# Side-chain edits in a nanobody against a Rap1a immunity protein

The target is a Rap1a immunity protein domain-containing protein from Alcaligenaceae, or possibly one domain of it: MMKKHITLLCQALASATVSAQQAPAATTTEKFVTTCANTANVAAQNFCHGYGQGVYETYLVTRHPKNAPDFICAQTATLTRQQHIDNFIKWSAAHPQFKQASASDTILRYLGETFPCKR

The starting binder is a nanobody (VHH): DVQLVESGGGLVQPGGSLRLSCVASGFTVKDWGTGWVRQAPGKGLEWVSYITYSGNTRYADSVEGRFAISRDNAKNTLYLQMNRLKPEDTAVYYCAKEYGSLLLLYQGLFKIAGQGTQVTVSS

Co-folded model of the target and the binder:
């Protein structure tokens, strides 16, 4: 029994339906706050601290004196990262309009309000 | 649904003044950054001024000292006071809302939603 010719004639026209993959949803302020509040979960705490630091470091590398001037200027280093997280949680509760916004943007708003640049 | 309705444009002589108004709906000007952009004939959009959600204001170099942005949170309304108008200020003026990114806001990038109001400065 020879099946070799049938195999060669069955080229599937893969109509590659290129599905645009949905980008992962941004971490919301609400989800970030909930994650940071899970103090007994080591993975949640590592995410909370790493996320906050990553946002700030991204801000720093995107600055440009002419086209993207600083808006976070005062002494951020006077607080520990955990103190910033605790203050952010309190600050975000007072700004419910950002609850469903990107956590990265809301963190920058907190830092810019708390450590403003001189006018 | 965000809506922005501009008014107060018109024809004015050089050195004159106008006050533009923008009534917002679908969001609150108290809680979100808003601003003004303009489009001169044959040119692209140019940001003019913005006010942040916390009330901080900034101006393009070409209008600083002549224009003043303000808002009335109770009326959900944004204003642009334009003084010492020049022929170069001739444009359609649009009121705009921030994209929800502070990084874009401080770069003067705003979302337009209205028809605009024409300002013409000529003798």
């Amino acid at each position: 029994m020879m099946k070799k010719h049938i195999t060669l004639l069955c080229q599937a026209l893969a109509s590659a339906t290129v599905s645009a993959q949905q980008a992962p949803a941004a971490t919301t302020t609400e989800k970030f706050v909930t994650t940071c509040a899970n103090t007994a979960n080591v993975a949640a705490q590592n995410f909370c601290h790493g996320y906050g630091q990553g946002v700030y470091e991204t801000y720093l590398v995107t600055r440009h004196p002419k086209n993207a001037p600083d808006f976070i200027c005062a002494q951020t280093a006077t607080l520990t990262r955990q103190q910033h997280i605790d203050n952010f949680i309190k600050w975000s509760a007072a700004h419910p309009q950002f609850k469903q916004a990107s956590a990265s943007d809301t963190i920058l708003r907190y830092l810019g309000e708390t450590f403003p640049c001189k006018r | 649904d965000v809506q922005l309705v501009e008014s107060g444009g018109g024809l004015v002589q050089p050195g004159g003044s106008l006050r533009l108004s923008c009534v917002a709906s679908g969001f609150t000007v108290k809680d979100w950054g808003t601003g003004w952009v303009r489009q001169a004939p044959g040119k692209g959009l140019e940001w003019v001024s913005y006010i942040t959600y916390s009330g901080n204001t900034r101006y393009a170099d070409s209008v600083e000292g002549r224009f003043a942005i303000s808002r009335d949170n109770a009326k959900n309304t944004l204003y642009l006071q334009m003084n010492r108008l020049k022929p170069e200020d001739t444009a359609v003026y649009y009121c705009a809302k921030e994209y929800g990114s502070l990084l874009l806001l401080y770069q003067g990038l705003f979302k337009i939603a209205g028809q605009g109001t024409q300002v013409t400065v000529s003798s």

The site considered here includes target residues W91, Q97, F98, D105, L108, R109, G112 and E113 in helices, and R63, N67, A68, P69, F71, H95, P116 and R119 in loops. Numbering runs sequentially along each chain, without an antibody scheme. All structures and outcomes below are computed predictions, plausible but never measured.

## 1. G100D/L109A

The starting design has no reliable placement on the target, so its G100 and L109 have no assignable partners. Would G100D/L109A be predicted to bind more weakly than the start, or more strongly?

More weakly, most likely. The variant cannot be placed reliably either, so contacts do not reveal whether the added charge or the shortened side chain is responsible.

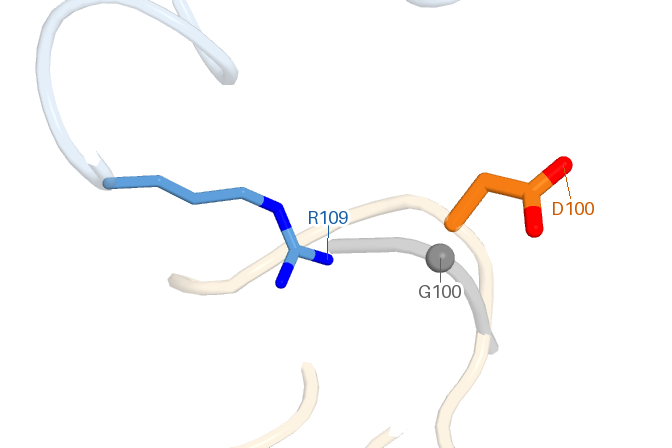
G100D near target R109, with the old binder laid onto the new pose; in close-ups the old side chain is gray, the new one orange and target residues blue. Dashes in these pictures mark polar contacts in a single prediction; the description keeps to bonds found in a majority of the models.

## 2. G100I

G100I gives the same binder glycine, whose partners are unknown, a branched hydrophobic side chain. How would you characterise the predicted outcome?

Impaired binding is expected. The pose stays uncertain and offers no explanation. Isoleucine restricts the backbone much more than glycine does, which may not suit this loop.

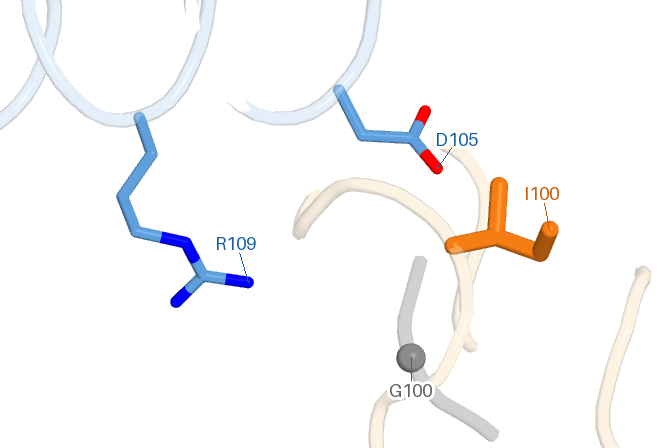
G100I, with target D105 and R109.

## 3. S101E/Q107N

In the binder, S101E/Q107N exchanges a small hydroxyl for an acid and shortens an amide side chain. Neither original residue has dependable contacts. What verdict describes the predicted effect on binding?

Decline. With no settled pose before or after, the cost cannot be traced to either edit. The start remains the best design so far.

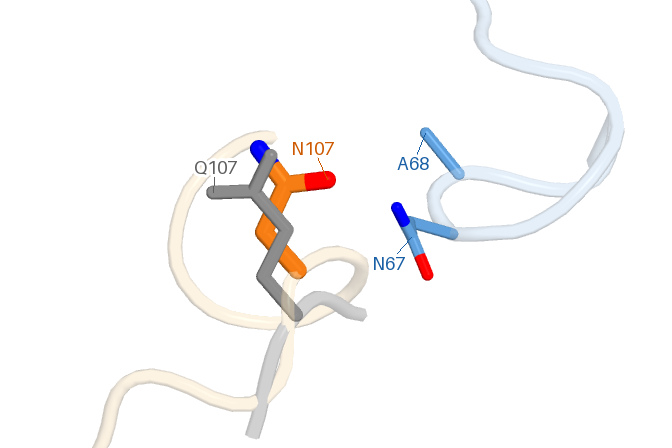
Q107N, with target N67 and A68.

## 4. G100Y/L103Y

G100Y/L103Y puts tyrosines into the binder's long third loop, replacing residues whose contacts are undetermined. Should this variant be expected to bind more weakly than the best design so far, or more strongly?

More weakly, by prediction. Its placement is doubtful too. The large rings may be hard to accommodate, but no trustworthy contact supports that guess.

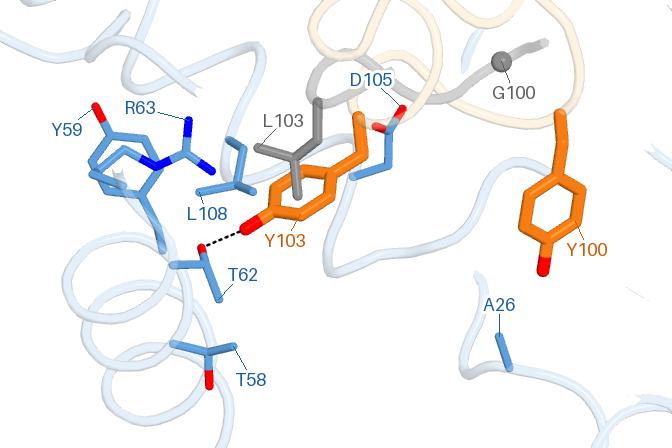
G100Y/L103Y, with target A26, T58, Y59, T62, R63, D105 and L108.

## 5. G100Y

G100Y alone replaces the unplaced binder glycine and leaves L103 intact. How would you characterise its modelled binding?

Binding is predicted to be impaired, again without a dependable pose. Tyrosine at position 100 is therefore unfavorable by itself in this background, while the separate effect of L103Y stays unknown.

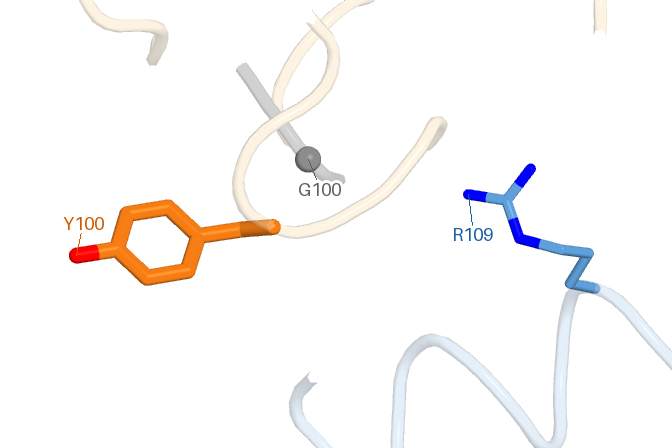
G100Y, with target R109.

## 6. E98W

E98W replaces an acid at the base of the binder's third loop, with no established partner in the start, by a bulky aromatic. What is the expected consequence for binding?

Decline. The variant has no convincing docked position, so contacts cannot say whether the lost charge or the extra bulk matters.

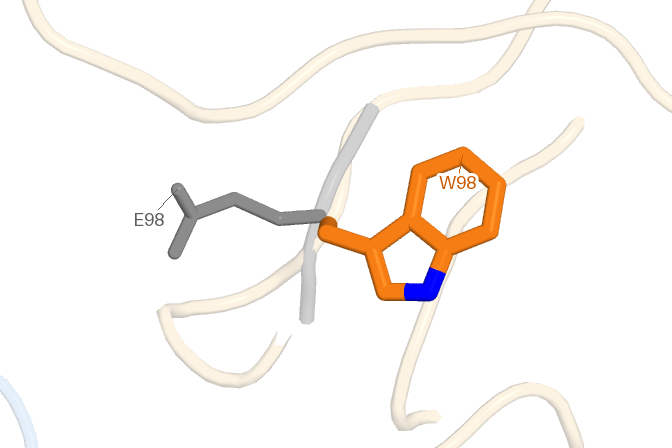
E98W, with the old binder laid onto the new pose and no target residue close enough to draw.

## 7. D31T/G100H

D31T/G100H removes a charge from the binder's first loop and adds a ring to its third. What the old residues touch is unresolved. Is predicted binding weaker or stronger than for the best design so far?

Weaker, most likely. The pose remains unresolved as well, and the two edits cannot be judged separately. Neither is kept.

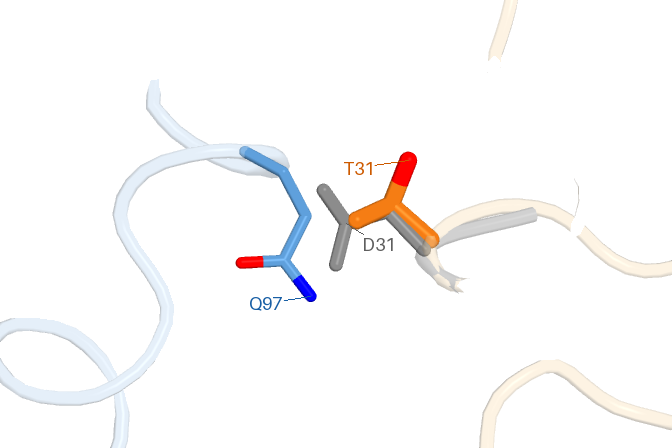
D31T, with target Q97.

## 8. G100N/L102V

G100N/L102V introduces a small amide and shortens a hydrophobic side chain, at binder positions with no defined contacts in the start. How would you characterise the predicted outcome?

Greatly improved binding is expected, and this becomes the best design so far. The binder now takes a definite pose. Its V102 makes a backbone hydrogen bond to target D105 and nestles against D105, L108 and R109, while its N100 has no lasting contact with the target.

Compact valine may fit where leucine is too long, and asparagine may help shape the loop. The edits arrive together, so neither earns sole credit, and both carry forward.

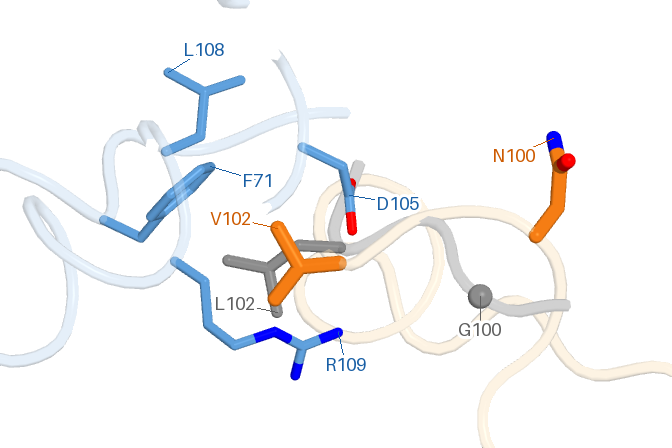
G100N/L102V, with target F71, D105, L108 and R109.

## 9. D31Y/Y106I

Binder D31 lies against target Q97 and makes a backbone hydrogen bond to it, while binder Y106 rests on target F71. Which word sums up the predicted effect of D31Y/Y106I on binding?

Decline, and a large one. The pose becomes uncertain again. Isoleucine may be a poor substitute for a ring beside F71, or tyrosine may crowd Q97; this pair cannot distinguish the two.

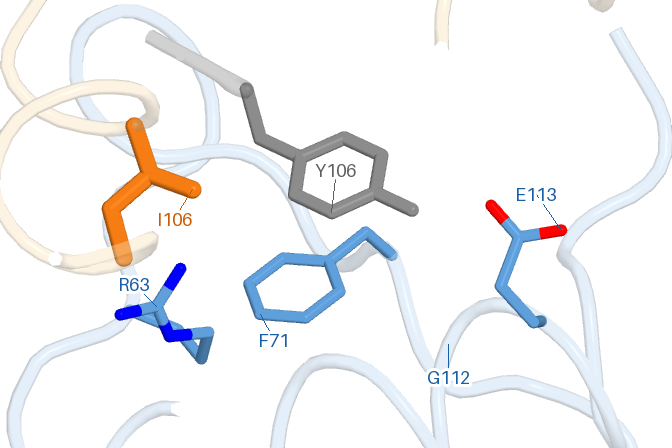
Y106I, with the variant laid onto the earlier design's pose and target R63, F71, G112 and E113.

## 10. V102N

Binder V102 sits against target D105, L108 and R109, with a backbone hydrogen bond to D105. Would V102N be predicted to weaken binding or strengthen it?

Most likely it weakens binding greatly, and no reliable pose survives. Asparagine is close to valine in size but polar and differently branched. The spot probably calls for a compact nonpolar group against L108 and the carbon portions of its charged neighbours.

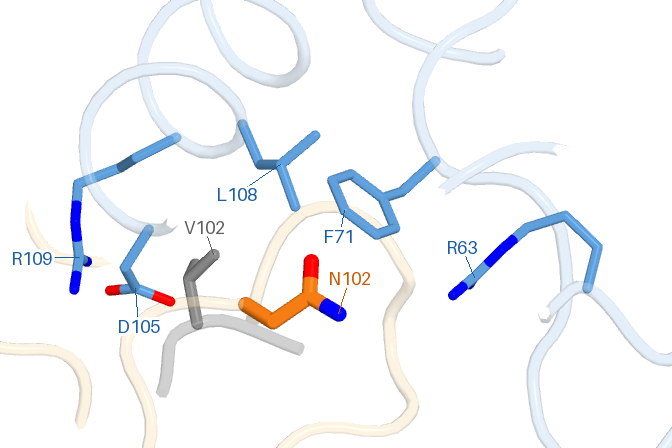
V102N, with the variant laid onto the earlier design's pose and target R63, F71, D105, L108 and R109.

## 11. N56H/R58M

Binder N56 only grazes target E113, and binder R58 just brushes target P69. How would you characterise the modelled outcome of N56H/R58M?

Predicted binding is severely impaired. Neither new residue holds a contact with the target. Elsewhere, binder V102 gains contact with target F71, and binder W32 loses target Q97. The interface may shift as a whole, though the faint original contacts do not explain so large a loss.

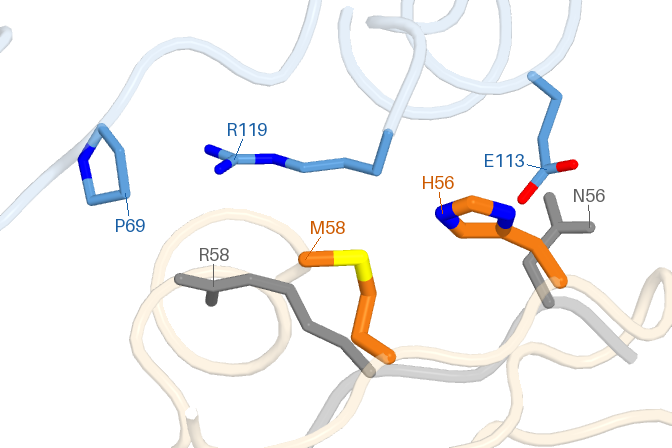
N56H/R58M, with target P69, E113 and R119.

## 12. S54Y

Binder S54 forms a hydrogen bond to target E113. What is S54Y expected to bring for binding?

Decline. Y54 leans on E113 and hydrogen bonds to the backbone of target G112 instead, while binder Y53 loses both its hydrogen bond and its packing with target H95. A small hydroxyl seems better suited to meeting the acid, and the large ring probably displaces its neighbour.

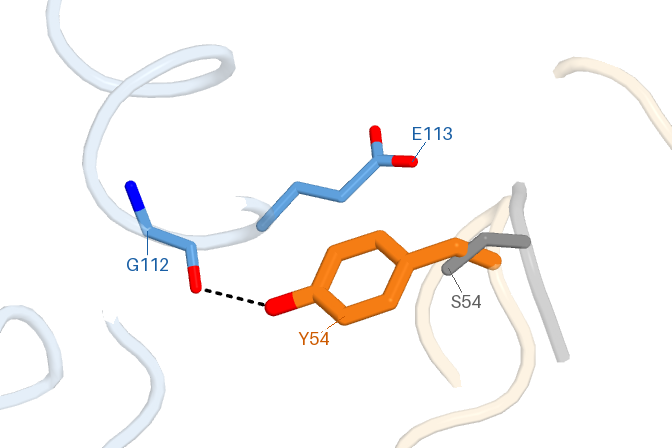
S54Y, with target G112 and E113.

## 13. Y106F

Binder Y106 lies against target F71, and Y106F removes only its hydroxyl. Would the variant be predicted to bind more weakly or more strongly than the best design so far?

Far more weakly, most likely, and it can no longer be placed with confidence. The ring contact does not explain this, since phenylalanine could make it too. The hydroxyl may support the loop's shape or suit a partly exposed position. The design from step 8 stays in place.

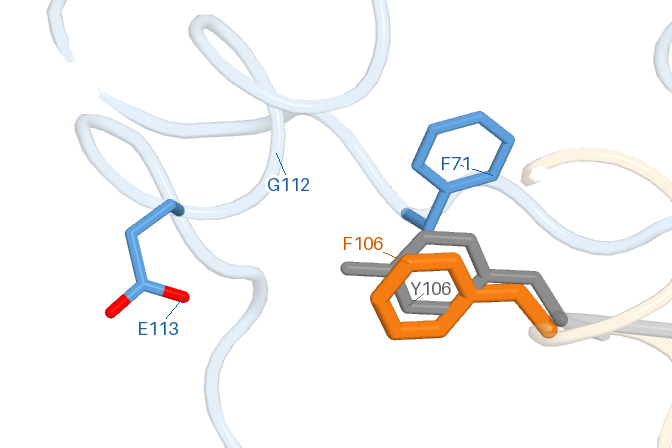
Y106F, with target F71, G112 and E113.

## 14. Y53F

Binder Y53 touches target W91, H95, F98, R109 and E113, and hydrogen bonds to H95. How would you characterise predicted binding after Y53F?

Improved binding is predicted, and Y53F joins the best design so far. F53 keeps the same packing partners without the hydrogen bond. This largely aromatic pocket probably prefers a nonpolar group: burying a hydroxyl can cost more in lost contact with water than its new bond repays.

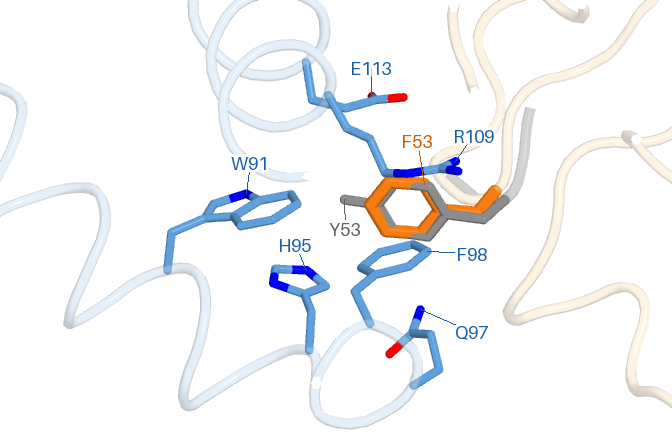
Y53F, with target W91, H95, Q97, F98, R109 and E113.

## 15. F53I/N56R

Binder F53 sits among target W91, H95, F98, R109 and E113, and in this design binder N56 hydrogen bonds to E113. What verdict describes the computed effect of F53I/N56R on binding?

Improvement. Both edits carry forward. I53 keeps W91, F98 and E113 as partners but gives up H95 and R109, while R56 lies against target P116 in place of the bond to E113. Isoleucine may fit the pocket more comfortably, or arginine's reach may help; this step does not separate them.

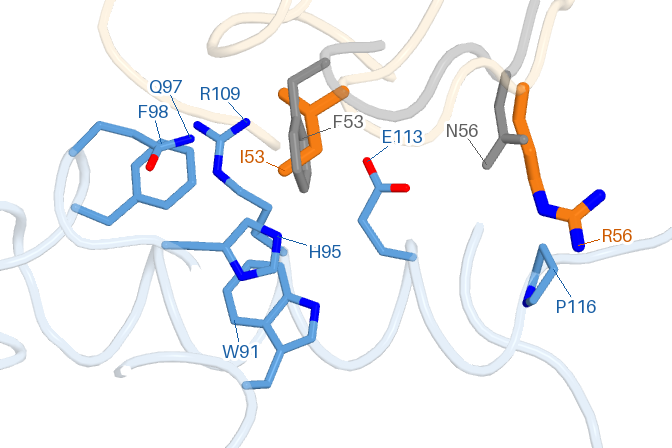
F53I/N56R, with target W91, H95, Q97, F98, R109, E113 and P116.

## 16. R56S

Binder R56 rests against target P116. Would R56S be expected to bind more weakly than the best design so far, or more strongly?

Probably neither; the predictions are roughly equal, and R56 stays. S56 only skims P116. Binder I53 also loses target W91 and E113, and binder Q107 loses target A68, so the contacts do not explain the tie. Arginine appears dispensable here.

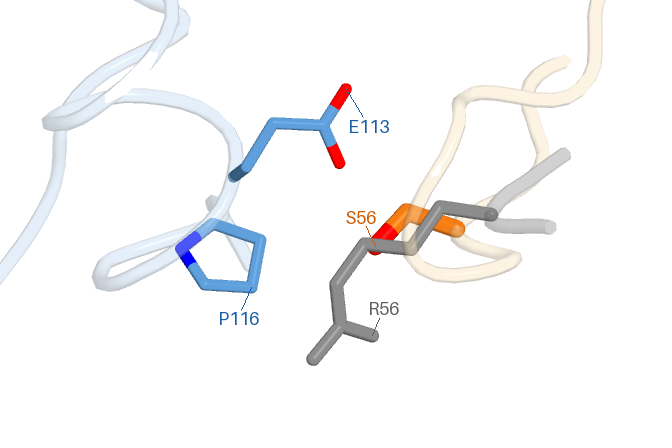
R56S, with target E113 and P116.

## What the target wants from a binder

The best design overall comes from step 15 and carries Y53I/N56R/G100N/L102V: DVQLVESGGGLVQPGGSLRLSCVASGFTVKDWGTGWVRQAPGKGLEWVSYITISGRTRYADSVEGRFAISRDNAKNTLYLQMNRLKPEDTAVYYCAKEYNSVLLLYQGLFKIAGQGTQVTVSS

Its modelled interface is confident, and it is predicted to bind far better than the start.

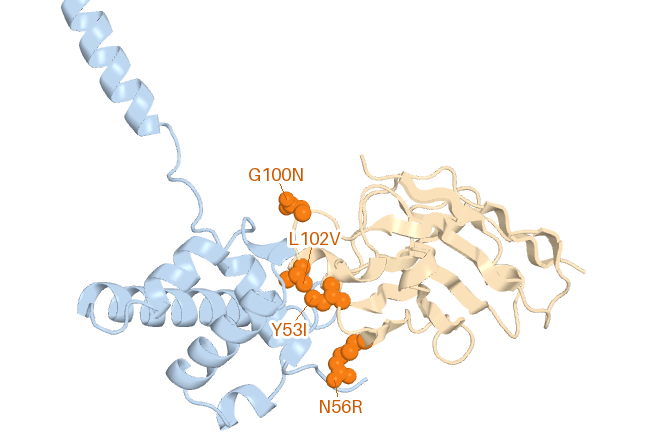
The whole final complex, with the target pale blue, the binder pale orange and side chains that differ from the start as orange spheres.

In the binder's third loop, the predictions favor compact, nonpolar V102 against target D105, L108 and R109, accompanied by N100. They also favor tyrosine at 106, hydroxyl included, against target F71. Binder L103 adds packing with target F71 and L108. Polar contacts surround these residues: binder E98 forms a salt bridge with target R109, and binder S101 and Q107 hydrogen bond to target D105 and the backbone of N67, respectively. Positions 98, 101, 103 and 107 are varied only in designs with uncertain poses, so their needs are less clear.

In the binder's second loop, the predictions favor a nonpolar residue at 53, facing target W91 and F98, and a small hydroxyl at 54, which joins binder T52 in hydrogen bonding to target E113. Position 56 accepts arginine or serine. In the first loop, binder D31 and W32 meet target Q97, and W32 also reaches target F98.

The predictions argue against asparagine at binder position 102, phenylalanine at 106 and a bulky tyrosine at 54, as well as the pairs D31Y/Y106I and N56H/R58M. In the starting background they also disfavor tryptophan at 98 and isoleucine or tyrosine at 100. Each position needs its own judgement: removing a tyrosine hydroxyl is favored at 53 and strongly disfavored at 106.